# Reshaping a minibinder for an AB hydrolase-1 protein

The target is an AB hydrolase-1 domain-containing protein from the Terrabacteria group, and its sequence here may cover just one domain. Its site comprises a hydrophobic strand and the surrounding loops and helices.

Target sequence: MALRDTSRLICGLVLINAAGIQVEGHPVVDVATLKPDELSALSFHNPAAFRVDPATITPEQVELRKANLRTLYVYDQGQGMGDLKLRRRLRRVSIPVLVVWGESDRVIDPEYGRAYAQAFPNARFELIPEAGHLPHIEQPERLLPLVRGFAISSRTTV

Starting minibinder, 67 residues: MRRRRYILIPMDFFGRPMVAVYTEDGGIREFPRPFRLEDVLEIVEEFRDSEESEEDLLEEFEEVARR

The predicted pose of the binder on its target:
Amino acid sequence: MALRDTSRLICGLVLINAAGIQVEGHPVVDVATLKPDELSALSFHNPAAFRVDPATITPEQVELRKANLRTLYVYDQGQGMGDLKLRRRLRRVSIPVLVVWGESDRVIDPEYGRAYAQAFPNARFELIPEAGHLPHIEQPERLLPLVRGFAISSRTTV
Amino acid sequence: MRRRRYILIPMDFFGRPMVAVYTEDGGIREFPRPFRLEDVLEIVEEFRDSEESEEDLLEEFEEVARR
Repeated sequence: MALRDTSRLICGLVLINAAGIQVEGHPVVDVATLKPDELSALSFHNPAAFRVDPATITPEQVELRKANLRTLYVYDQGQGMGDLKLRRRLRRVSIPVLVVWGESDRVIDPEYGRAYAQAFPNARFELIPEAGHLPHIEQPERLLPLVRGFAISSRTTV
Repeated sequence: MRRRRYILIPMDFFGRPMVAVYTEDGGIREFPRPFRLEDVLEIVEEFRDSEESEEDLLEEFEEVARR
């Protein structure tokens, strides 16, 4: 039952295998030092299913991969001075948050994600079985219903 | 009200920045991505109780993505 019209323009936040905070004992893997096969093994539940034929790799795809690694490093290195300051910011996020994590993620393990969800005052944590660091690629049929369900429930939250 | 409401889904992999948007009409839209959690949190705070328009939100995403 919704008795109030408390519409917000931004009504929810979804974090999918995201870095940002520091969690003792659960570091983000330094992926810049990894060979492609090593990164793939850490990133995917089933790396063989997502293997790219080396003969079809274009220079554009190589640059895309470099950009992805740089983006990952910016999150790890651009954490700023204060994990404490960041955590204080997270405590102020009053909108619903959904934290989703691939169960097989070995770049940023699921316990990191669970701690992330606990840093928000109003967050849920959901695991995606048979998915690693990229559940939107490995298990879209499991991820999309979670996001959709969260979006529907967020429309009724004050 | 028939106001669009946004759920932010920052994604920072594969070089395709994505802030997906769920709206009341079921539309999904990609925006230029914020690169840092601080930037996403700033946007959430800025638009928490604002009467600012969807157009202002989209402009803010584009500004942050250029940082």

At the start, the binder's first strand paired with the backbone between target L9 and V14, its F13–F14 loop touched target L134, and its first helix lay against target L86, L90 and I95.

All structures and changes in binding were computed, with none measured experimentally. Each design was made from, and compared with, the best so far, called the parent. Target residues are labelled as such; all others are the binder's.

## 1. I7N

I7N was predicted to diminish binding. On the first strand, isoleucine had rested against target G12, F150 and A151. Asparagine found no lasting contact and the binder shifted, probably because a polar amide suited this nonpolar patch poorly. The starting design remained the parent.

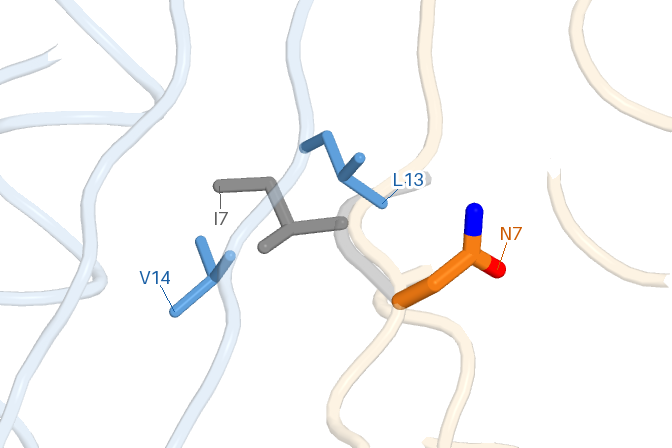
I7N near target L13 and V14, with the old binder overlaid on the new pose (old side chain gray, new orange, target residues blue). These views use one predicted model apiece and draw its polar contacts as dashes; some don't hold up in repeat predictions, and the text doesn't count them.

## 2. L8K + D12V + L57Y

L8K + D12V + L57Y gave a large predicted loss. L8 had paired with the target strand and, like L57 on the second helix, touched target I10; D12 had no stable partner. The variant could not be placed reliably. Putting lysine among hydrophobic residues was a plausible cause, though it was not tested alone.

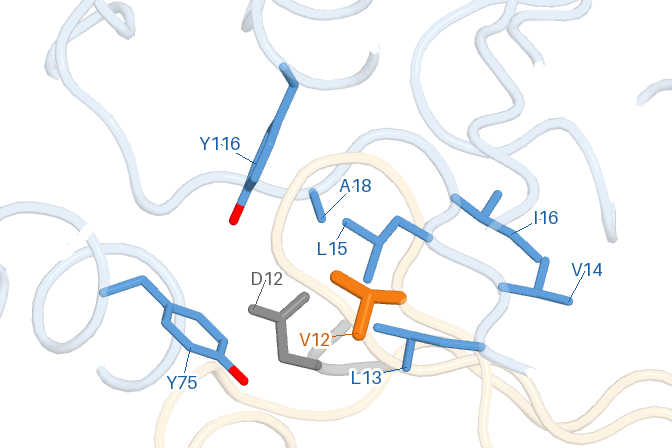
D12V, overlaid on the parent's pose, with target L15, I16 and A18.

## 3. G15F

G15F left predicted binding about the same. On the second strand, glycine's backbone hydrogen bond to target N68 gave way to phenylalanine contacts with target V31, L72, V107 and H133. P34 also lost its bond to target Y75. The added packing may only have offset these losses, and the replacement was not kept.

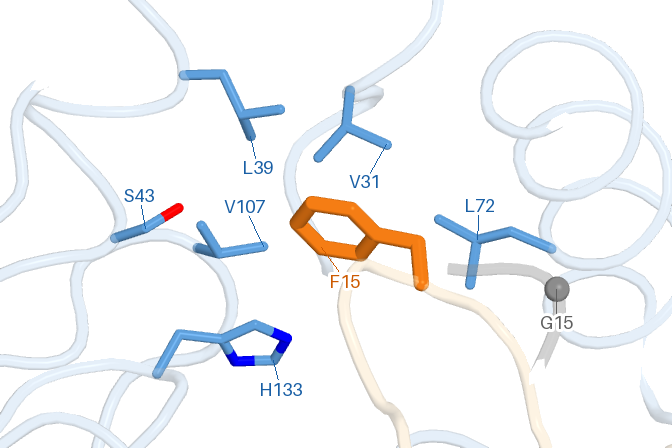
G15F with target V31, L72, V107 and H133, the old binder overlaid on the new pose.

## 4. P10F + P32A + L37M

The predicted effect of P10F + P32A + L37M was positive. P10 had touched target L13 and L15, whereas F10 formed backbone hydrogen bonds with target V14 and I16. Proline lacks a backbone NH, so removing it plausibly extended the strand pairing.

On the first helix, flexible M37 kept contact with target L86 and exchanged target Y116 for target L90 and F120. Loop position 32 had no lasting contact either way. Their separate contributions were unknown, and all three replacements entered the new parent.

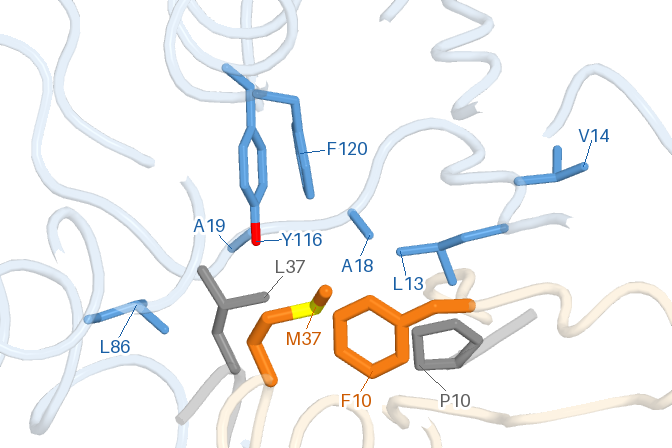
L37M and P10F with target V14, A18, L86 and F120.

## 5. E42D

E42D was predicted to be roughly neutral. Glutamate on the first helix had only grazed target R89, while the shorter aspartate formed a salt bridge with it. Contacts with target S7 and Y75 disappeared elsewhere, perhaps cancelling any benefit. The parent kept E42.

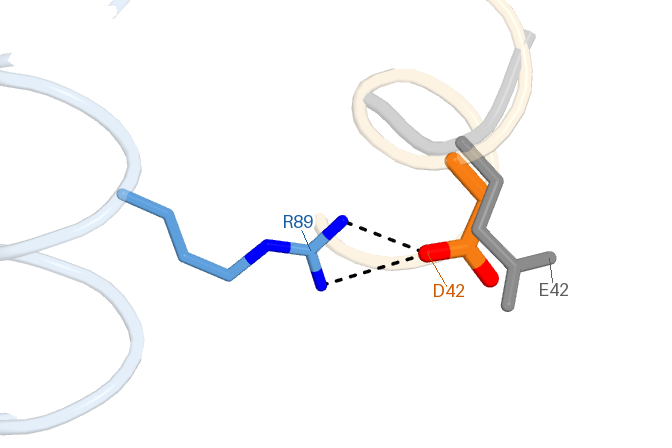
E42D beside target R89.

## 6. I7K + G15N + S53Y

I7K + G15N + S53Y was predicted to diminish binding sharply. G15 and loop residue S53 had been marginal to the interface, but I7 had nestled against target C11, G12, F150 and A151. No dependable binding arrangement emerged. A charge on that patch was the likeliest problem, consistent with I7N.

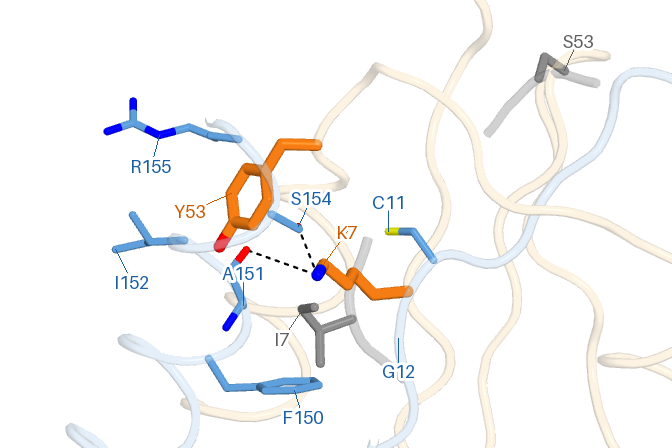
I7K and S53Y with target C11, G12, F150 and A151.

## 7. Y6V

Y6V produced a large predicted gain. Tyrosine had paired with the backbone at target L9 and C11. Now the strand slid by one residue: R5 took over that pairing, V6 occupied the patch at target G12, F150 and A151, and I7 moved to target I10 and L13.

Compact, β-branched valine favors strands and may have fitted the patch in a way bulky tyrosine could not. This design, with its new strand alignment, or register, became the parent.

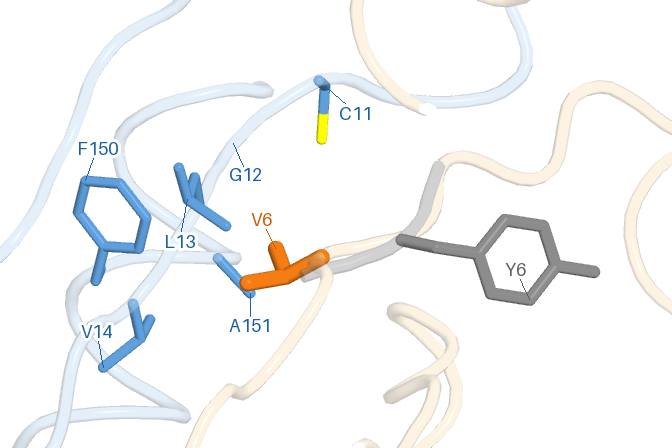
Y6V with target G12, F150 and A151, the old binder overlaid on the new pose.

## 8. I7L + E45N + D49E

For I7L + E45N + D49E, the predicted effect was strongly negative. Leucine preserved isoleucine's strand contacts. However, neutral N45 on the first helix lost the salt bridge to target R92, and E49 in the next loop lost the one to target R8 despite retaining its charge. Those broken pairs may have driven the loss.

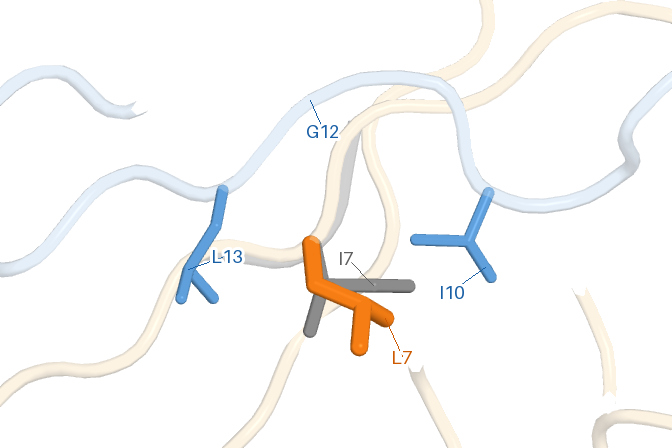
I7L with target I10, G12 and L13.

## 9. I7T + F10Q + E52I

I7T + F10Q + E52I brought a predicted loss. With two hydrophobic residues made polar, the strand slipped back to its earlier register. T7 left target I10 and L13 for target G12 and F150, while Q10 made backbone bonds but lacked phenylalanine's packing against target I16 and H136. Loop residue I52 gained a firmer contact with target L9, apparently too little to compensate.

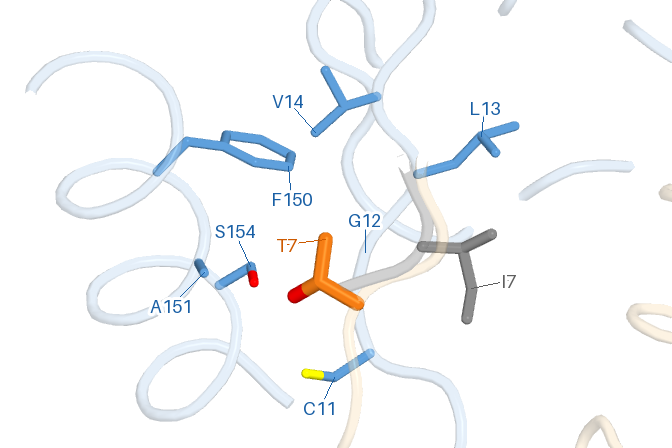
I7T with target G12, L13 and F150.

## 10. F13E

F13E made little difference to predicted binding. The loop phenylalanine had lain against target L39, F44, V52 and L134, whereas glutamate merely brushed the surface. The contacts did not explain why losing this packing was tolerated. F13 stayed in the parent.

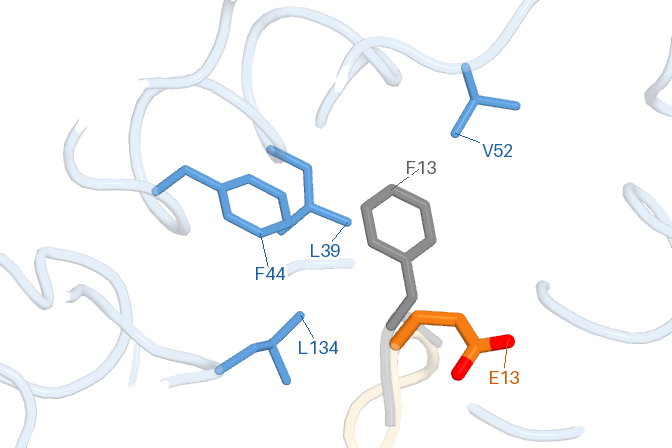
F13E with target L39, F44, V52 and L134.

## 11. I9V + R16E + E24V

I9V + R16E + E24V was predicted to boost binding. V9 retained the backbone bonds to target V14 and I16, with its smaller side chain meeting target L15 and A18 instead of target L13. On the second strand, the charge reversal at 16 traded contact with target N68 for a salt bridge to target R65.

Loop position 24 gave up a salt bridge to target R155 for nonpolar contact with target A151 and I152. Any of these might have helped, and all passed into the new parent.

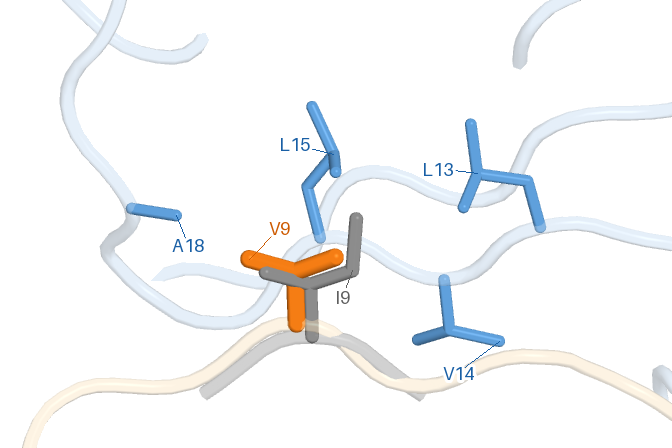
I9V with target L13, V14, L15 and A18.

## 12. F14D

A large predicted loss followed F14D. The loop's aromatic ring had leaned on target I57 and R65. Aspartate formed a salt bridge with that arginine but lost the isoleucine, and the binder shifted, breaking contacts at R2 and R4. The charge pair seemed a poor substitute for the ring's broad nonpolar surface.

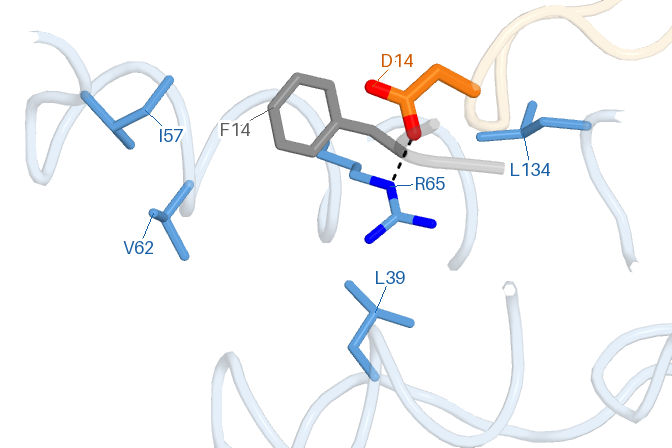
F14D with target I57, V62 and R65.

## 13. F14D + R36S + R48V

F14D + R36S + R48V had a strongly negative predicted effect. D14 scarcely reached the target, and the short S36 lost its loop's contact with target L72 and salt bridge to target D76. On the first helix, V48 lacked arginine's hydrogen bonds to target L9 and S94, and the binder moved. Because F14D alone had caused a large predicted loss, the cost of removing the arginines remained unclear.

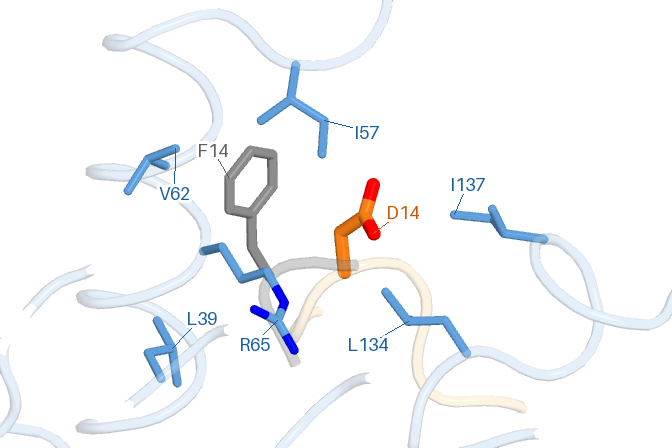
F14D with target R65, L134 and I137.

## 14. D25L

D25L was predicted to diminish binding greatly. The loop aspartate had formed a salt bridge with target R148, while leucine found no steady partner. The binder shifted and its N-terminal contacts rearranged, suggesting that the charge pair had helped hold it in position.

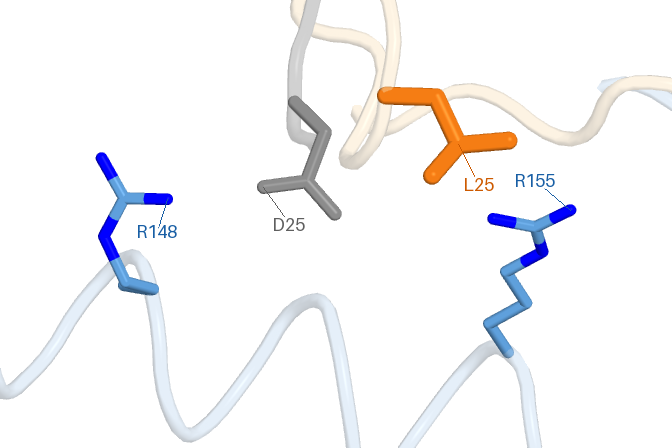
D25L with target R148 and R155.

## 15. R4S + I43L + R48K

The predicted loss from R4S + I43L + R48K was large. Just before the first strand, R4 had hydrogen-bonded to the backbone of target A151 and S154; serine bonded to target R155 instead. K48 kept only the bond to target S94, and helix position 43 had little contact to lose. Arginine's reach and multiple hydrogen-bond donors may have mattered at either site.

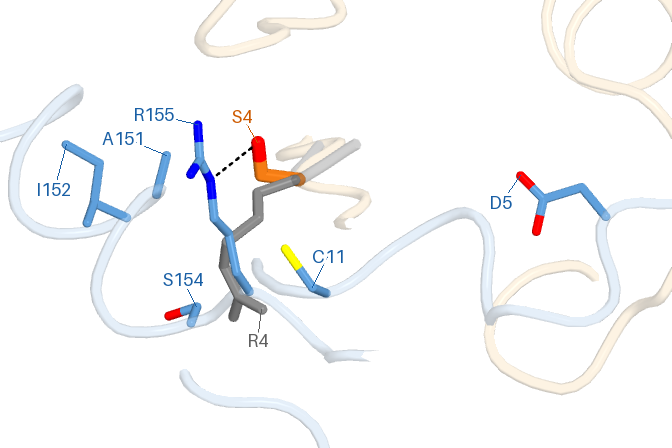
R4S with target C11, A151, S154 and R155.

## 16. R5Q + L41S + E52L

R5Q + L41S + E52L was predicted to diminish binding substantially. Q5 still paired with the backbone at target L9 and C11, and loop position 52 remained peripheral. On the first helix, small, polar S41 lost leucine's close fit against target L90. That offered a reasonable explanation, although no design isolated it.

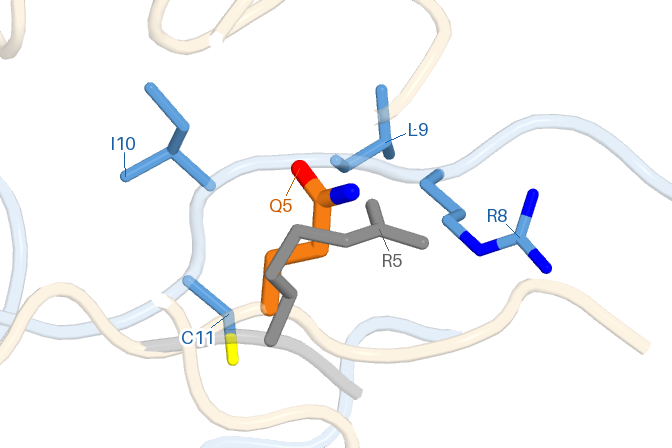
R5Q with target R8, L9 and C11.

## 17. D12E

D12E resulted in a large predicted loss. At this first-strand position, both acids only skimmed the target, around target L134. Yet the binder shifted, R4 lost contacts, and V6 paired with target L9 as in the earlier register. The local contacts did not reveal why one extra methylene mattered so much.

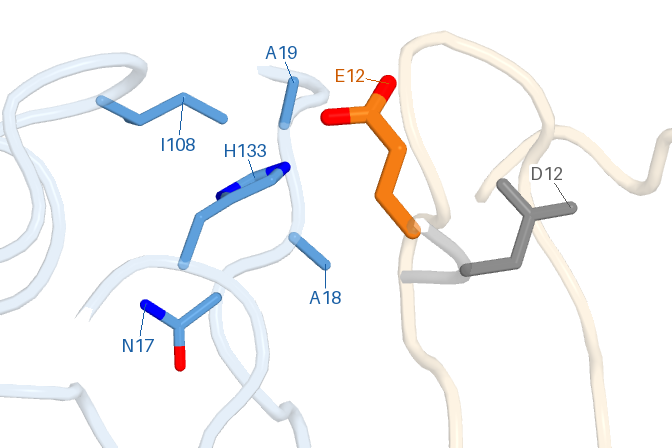
D12E with target N17, A18 and H133, the old binder overlaid on the new pose.

## The resulting binder

Design 11 was the best overall, with a large predicted gain over the start and a confidently modelled interface. It carried Y6V + I9V + P10F + R16E + E24V + P32A + L37M.

Final sequence: MRRRRVILVFMDFFGEPMVAVYTVDGGIREFARPFRMEDVLEIVEEFRDSEESEEDLLEEFEEVARR

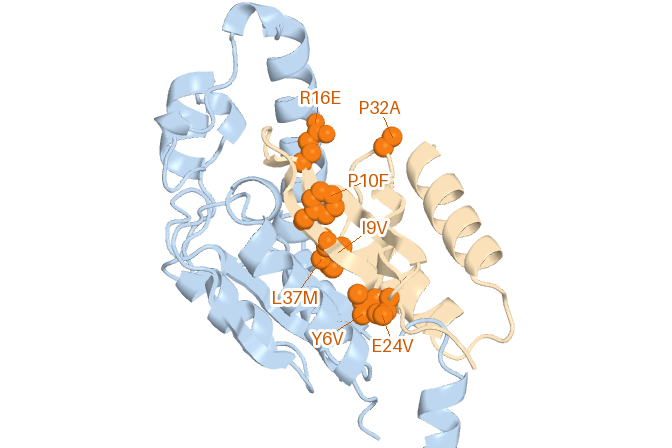
The final complex, with the target pale blue, the binder pale orange and side chains that differ from the start as orange spheres.

## What this target wants

The predictions favored a hydrophobic binder strand paired along target L9 to I16 through the backbones of R5, I7 and V9. The clearest single gain came from valine at 6, facing target G12, F150 and A151. In that register, I7, V9 and F10 supplied further nonpolar packing.

Around the strand, the predictions favored phenylalanine at 14 against target I57 and R65, aspartate at 25 opposite target R148, and aspartate over glutamate at 12. Evidence from combined replacements was less certain, but supported arginines at 4 and 48, hydrophobic residues at 24, 37 and 41, and acidic E16, E45 and D49 facing target R65, R92 and R8, respectively.

Positions 13, 15 and 42 each tolerated a replacement without predicted benefit. The changes to avoid, on these predictions, were polar or charged residues in the strand's hydrophobic stretch, aspartate at 14, loss of the acid at 25, and replacements that returned the strand to its earlier register.